# Mutations in a minibinder against archaeal ribosomal protein L38e

The target was the archaeal 50S ribosomal protein L38e.

Target sequence: MFYSTINPARCPDRPMPAEISNTDKFITLSETASECRVKRQKDIVKLKLRTPRQLYTYKVKVERADDIIRRLKCEIVEV

Starting binder sequence: GPPKEELSEDEIEDAVDQLVIDLEEASPAQAVRIINYYQSWWTKNSMRKILELALKEIKDKNIREVIIAALNQL

Folding the sequences together gives this model.
Amino acid sequence: MFYSTINPARCPDRPMPAEISNTDKFITLSETASECRVKRQKDIVKLKLRTPRQLYTYKVKVERADDIIRRLKCEIVEV
Amino acid sequence: GPPKEELSEDEIEDAVDQLVIDLEEASPAQAVRIINYYQSWWTKNSMRKILELALKEIKDKNIREVIIAALNQL
Repeated sequence: MFYSTINPARCPDRPMPAEISNTDKFITLSETASECRVKRQKDIVKLKLRTPRQLYTYKVKVERADDIIRRLKCEIVEV
Repeated sequence: GPPKEELSEDEIEDAVDQLVIDLEEASPAQAVRIINYYQSWWTKNSMRKILELALKEIKDKNIREVIIAALNQL
């Protein structure tokens, strides 16, 4: 068990969304989410999942965003 | 206490989104506790930016007053 080797700055009480870097993991998490907020920026799209336990973020390239959004399993809200 | 973290512009935006969600159903008393918790993690400069941006998104007048009071005490 690696609890003692985990960086303390990654404590679950840090008041920030947890960042996701894997598309399949993000889509799987979307199954338990109440909504995904989509914020479109110049070169990236930031996706934010609201789940009962945590807010998650995923930053994707603009050209990939629509394919990923179509695969999400929750309500989509454009912000 | 432990050293506070100064956030980048991208991290400020994420903290604002988290704060707005945390305050969504909060009473004024709960809002004070939530904001104090955030202040324990972030520098005064980062926290000022977070509160200013959150104030732009929050409509509840009682929660807005809590945010303004916190800004005045930074």

All structures and binding effects described here came from computational prediction, and none was measured.

## The binder's aromatic residues and the target's Pro15 loop

In terms of predicted binding, the first candidate, W41D, was a step backward from the starting design, which remained the incumbent. Trp41, in the binder's second helix, had rested against target loop residues Asp13, Arg14 and Pro15, whereas aspartate only grazed them. A small, charged side chain probably could not replace the broad surface of the indole ring.

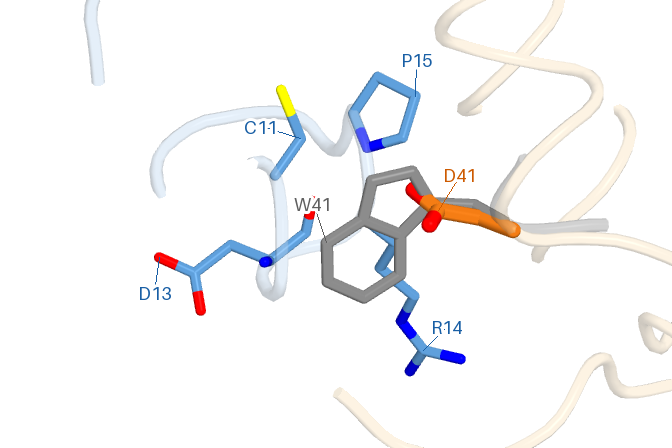
W41D, with the old side chain in gray, the new one in orange, and target residues Cys11, Asp13, Arg14 and Pro15 in blue. The close-ups each come from a single predicted structure, whose polar contacts are dashed; the description keeps to bonds found in a majority of the models.

Under Y38L, modelled binding was essentially unaffected, and the incumbent stood. Leucine lay against target Pro15 as the second-helix tyrosine had, and binder Glu11 gained a salt bridge to target Arg14. An aliphatic side chain apparently sufficed here.

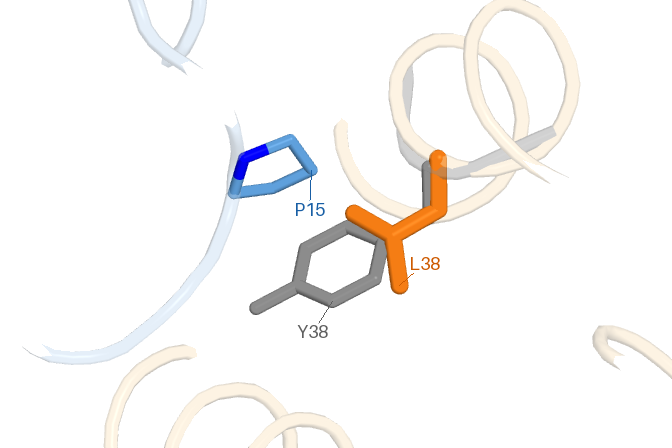
Y38L beside target Pro15.

Predicted binding by the Y37F candidate resembled that of the incumbent, so tyrosine was kept. Removing the hydroxyl from this second-helix residue cost a hydrogen bond to the backbone of target Asp13, but the ring still met target Pro15. The hydrogen bond therefore seemed dispensable.

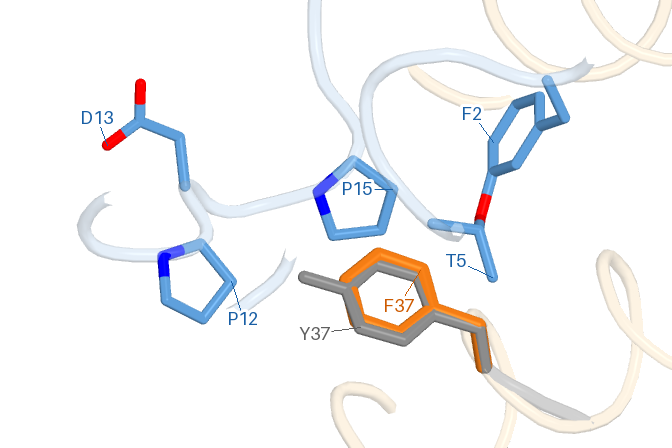
Y37F among target residues Phe2, Thr5, Pro12, Asp13 and Pro15.

## The target's basic strands and the surface around Met16

For computed binding, D17A was a large step backward and was discarded. Asp17, in the binder's first helix, had lain against Lys48 on a target strand and formed a salt bridge with it. With alanine, the binder could not be placed reliably on the target. No new contacts could be examined, but the result suggested that this aspartate helped anchor the helix.

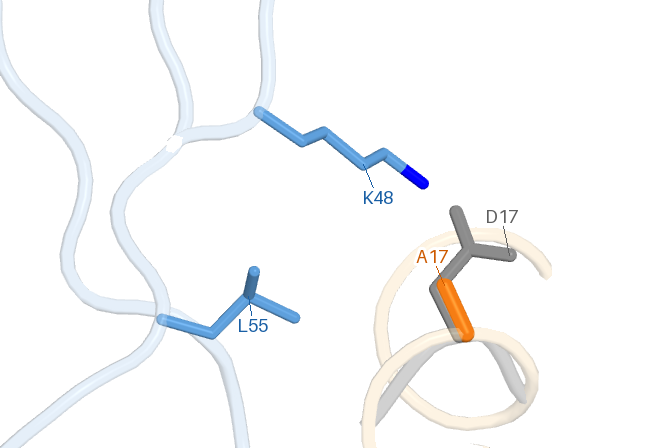
D17A superimposed on the incumbent's pose, with target Lys48 and Leu55.

With D14M, predicted binding was about the same, and the mutation was not adopted. Methionine preserved this first-helix position's contact with target Met16 and Pro17 and reached Glu19, but gave up the salt bridges to target Lys46 and Lys48. Binder Leu7 and Ala15 also came against target Met16, so added nonpolar contact may have offset the lost charge pairing.

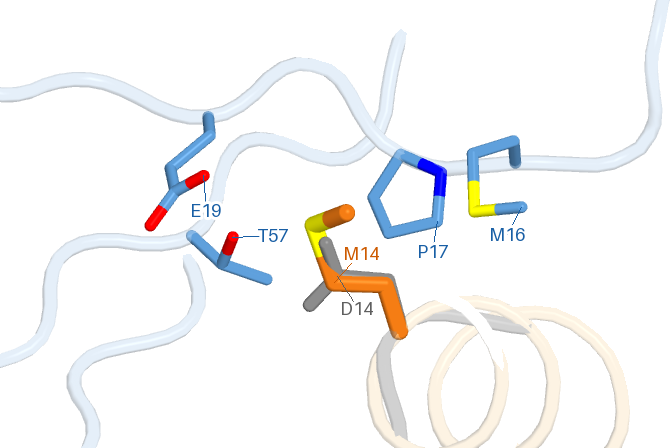
D14M with target Met16, Pro17, Glu19 and Thr57.

Modelled binding by the W42L candidate trailed that of the incumbent. From a binder loop, Trp42 had covered target Arg14, Pro15 and Met16. Leucine found no lasting partner, and binder Asp14 and Gln18 also lost touch with target Met16. Hydrophobicity without the reach of tryptophan appeared insufficient, and Trp42 stayed.

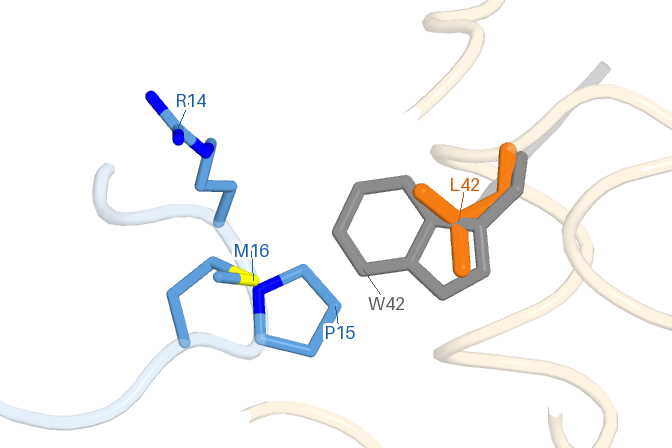
W42L with target Arg14, Pro15 and Met16.

In terms of expected binding, E5Q with W41M was a setback, and neither was retained. Neutral glutamine lost the salt bridge from the binder's N-terminal loop to target Arg14. Methionine touched target Pro12 and Pro15 but no longer Asp13 or Arg14. The result agreed with a preference for tryptophan at position 41, although either mutation could have been responsible.

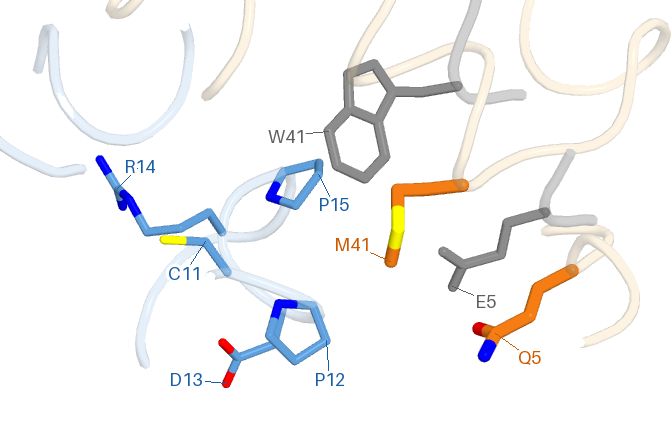
W41M and E5Q with the target segment from Cys11 to Pro15.

## The binder's helices, from the target's N-terminus to its strands

Under D22E with E65A, predicted binding was far better, and this candidate became the incumbent. In the binder's first helix, Asp22 had made no persistent contact, whereas the longer Glu22 hydrogen-bonded to target Tyr3 and Asn7 and leaned on that tyrosine. Hydrogen bonds also appeared from binder Asp10 to target Gln41 and from binder Gln18 to the backbone of target Arg53. Position 65, in the fourth helix, had no stable target partner before or after. The extra reach of glutamate was thus a plausible explanation, but neither mutation was tested alone.

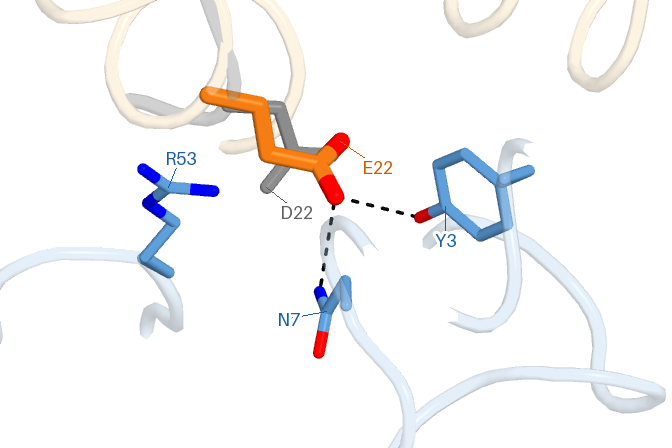
D22E with target Tyr3, Asn7 and Arg53.

Computed binding by the candidate carrying E11N and D17L fell behind that of the new incumbent, and the pair was dropped. Both mutations removed negative charge from the first helix. Asn11 still touched target Met16 but lacked the salt bridge to Arg14, while Leu17 lay against target Arg37 and Leu55 without the bridge to Lys48. Nonpolar contact apparently did not compensate on this basic surface.

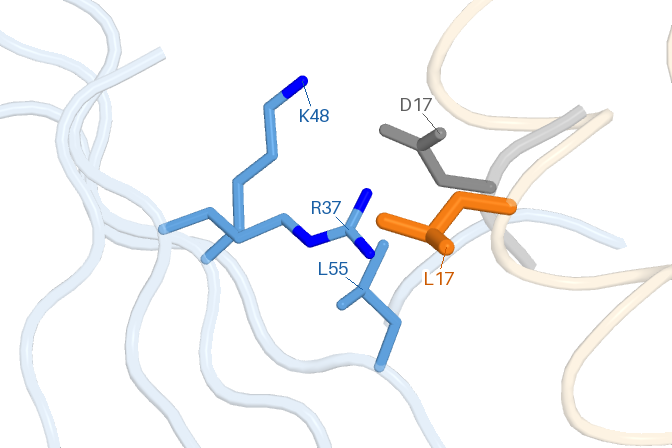
D17L with target Arg37, Lys48 and Leu55.

For predicted binding, I34M with W41F was a step backward, leaving the incumbent in place. In the second helix, Met34 exchanged the isoleucine's contacts with target Tyr3 and Ile6 for target Phe2. Phe41 met the same target residues as tryptophan, though with a smaller ring, and binder Tyr37 lost contact with target Pro12. Either the shifted packing or the reduced aromatic surface might have mattered.

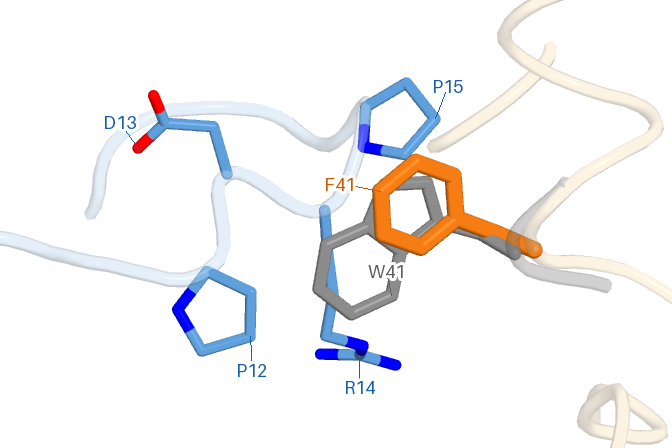
W41F with target Pro12, Asp13, Arg14 and Pro15.

Under E25Q, modelled binding was worse, and glutamate was kept. Glu25, in the loop after the binder's first helix, had no consistent target contact, while glutamine gained a hydrogen bond to the backbone of target Pro52. The contacts did not explain the loss, although weaker long-range attraction to the basic target was a possibility.

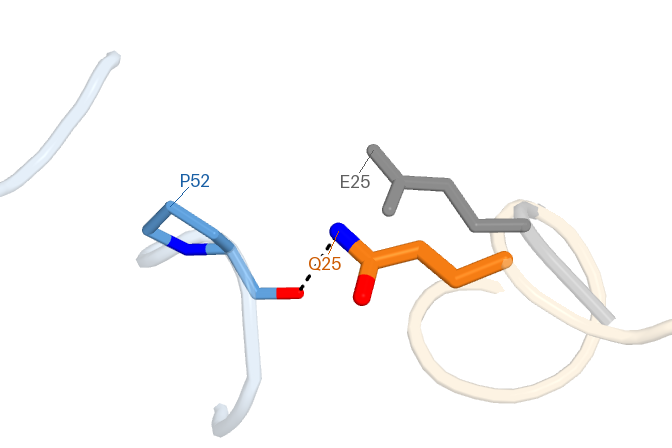
E25Q beside target Pro52.

Predicted binding by the candidate combining D10A and D17E trailed that of the incumbent, and neither mutation was carried forward. Alanine removed the first-helix aspartate's salt bridges to target Lys39 and Lys46 and its hydrogen bond to Gln41. Glu17 preserved both the bridge to target Lys48 and the contact with Leu55. Position 10 was the likelier source of the loss, but a cost from lengthening residue 17 could not be excluded.

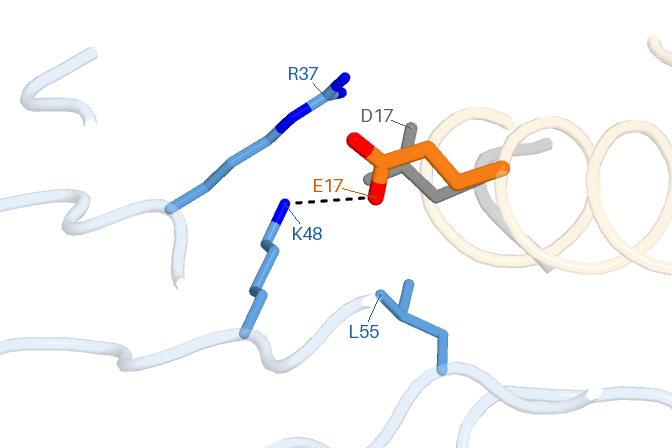
D17E with target Arg37, Lys48 and Leu55.

In terms of computed binding, E11N with Y38W was a large setback and was rejected. Asn11 again lacked the salt bridge to target Arg14, while Trp38 stayed against target Pro15. Since position 38 had tolerated the smaller leucine, tryptophan may have been too bulky. The contacts alone did not account for the size of the decline, however, and the effects of the two mutations could not be separated.

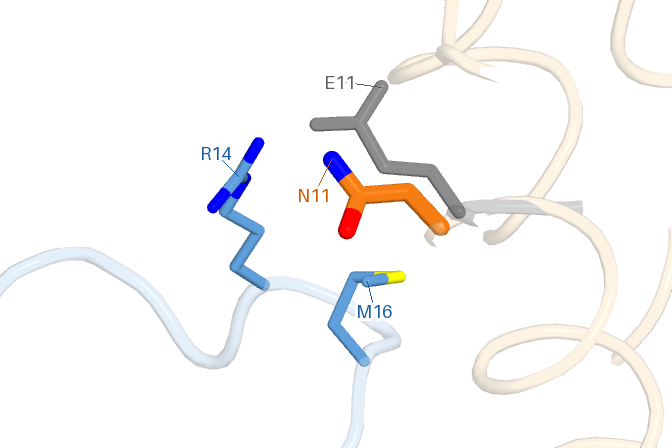
E11N with target Arg14 and Met16.

With E13W, binding was predicted to be worse, so the incumbent remained. Glu13, in the binder's first helix, had lain along target Lys39 and paired with its charge. Tryptophan merely brushed target Lys48, and a new salt bridge from binder Asp17 to target Arg37 apparently did not make up the difference. This site seemed to favor charge over bulk.

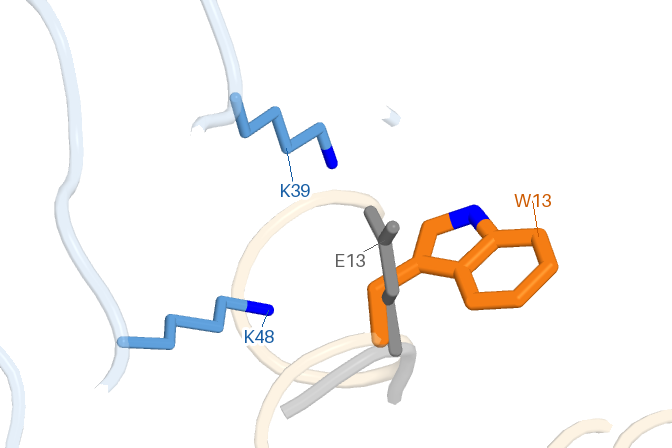
E13W with target Lys39 and Lys48.

Modelled binding by the E9D candidate resembled that of the incumbent, which was retained. Neither acid at this first-helix position engaged the target persistently, and shortening the side chain preserved its charge, which probably explained the neutral result.

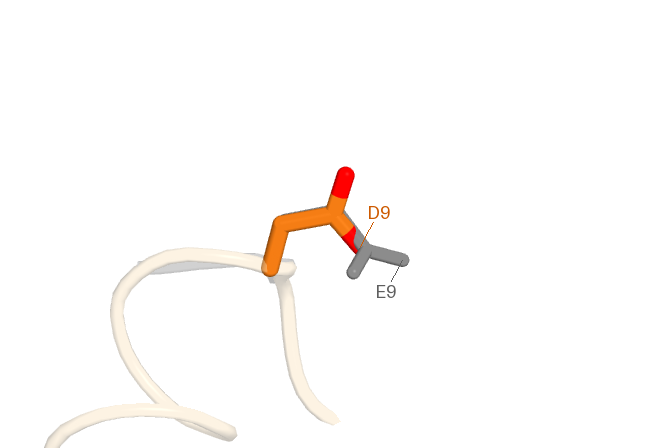
E9D, with no target residue near enough to be drawn.

## The target's backbone near Pro52 and Pro8

In terms of predicted binding, I21Y was an improvement, and the candidate became the incumbent. Ile21, in the binder's first helix, had nestled against target Arg50, Arg53, Gln54 and Leu55. Tyrosine kept contact with Gln54 and Leu55 and added hydrogen bonds to the target backbone at Thr51 and Gln54. Binder Asp10 and Glu13 also regained salt bridges to target Lys59 and Lys46, respectively, although the hydrogen bonds from binder Asp10 and Gln18 were lost. A ring with a polar tip probably suited a site offering both nonpolar surface and accessible backbone.

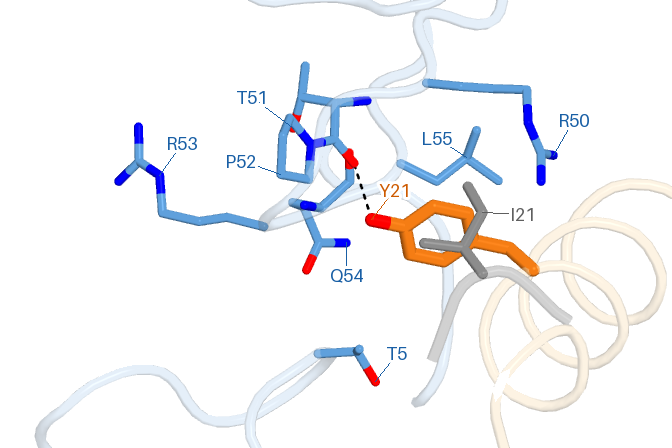
I21Y with target Thr5 and the segment from Arg50 to Leu55.

Under Q30Y, computed binding was essentially unchanged, and the mutation was not kept. Gln30, in the binder's second helix, had only skimmed target Tyr3. Tyrosine settled against target Pro8 and hydrogen-bonded to its backbone, while binder Gln18 and Tyr21 gained hydrogen bonds with target Arg10. The contacts did not reveal why these additions brought no predicted benefit.

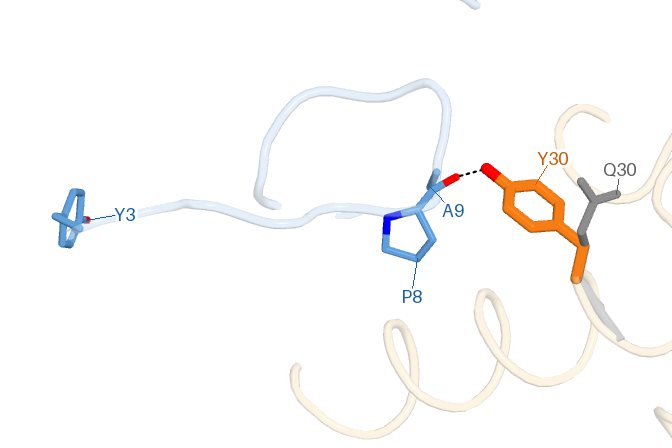
Q30Y with target Tyr3, Pro8 and Ala9.

## The interface as a whole

The best design carried I21Y, D22E and E65A, and was predicted to bind far better than the starting design, with a confidently modelled interface.

Final binder sequence: GPPKEELSEDEIEDAVDQLVYELEEASPAQAVRIINYYQSWWTKNSMRKILELALKEIKDKNIRAVIIAALNQL

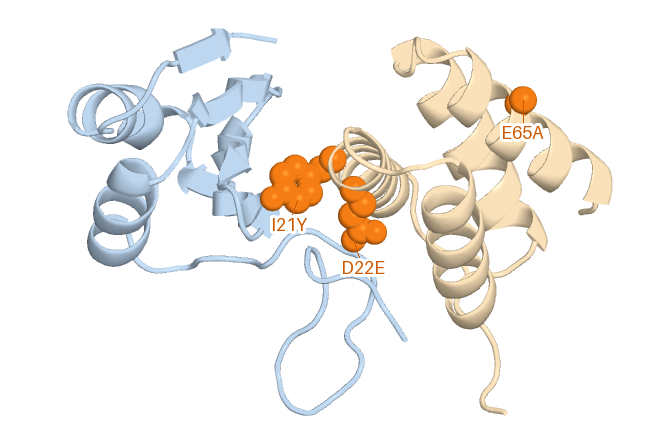
The final complex, with the target in pale blue, the binder in pale orange, and side chains that differ from the start as orange spheres.

The predictions favored an acidic first helix facing the target's basic strands. Binder Asp10, Glu13, Asp14 and Asp17 engaged the patch formed by target Lys39, Lys46, Lys48 and Lys59, while binder Glu5 and Glu11 paired with target Arg14, and binder Glu24 with target Arg50. Single mutations supported acids at positions 13 and especially 17, whereas position 14 accepted methionine.

Against the target loop from Pro12 to Met16, the predictions favored tryptophan at binder positions 41 and 42, and tolerated phenylalanine at 37 and leucine at 38. They preferred tyrosine at 21, where it could both pack and reach the target backbone. Glu22 and Ala65 were favored as a pair, although Glu22 was no longer among the persistent contacts in the final model.

The changes to avoid, by the same predictions, were shrinking either tryptophan, removing the charge at positions 13, 17 or 25, and combining Asn11 with Trp38. Losing the acids at positions 5, 10 or 11 also appeared unfavorable, though that evidence came only from paired mutations.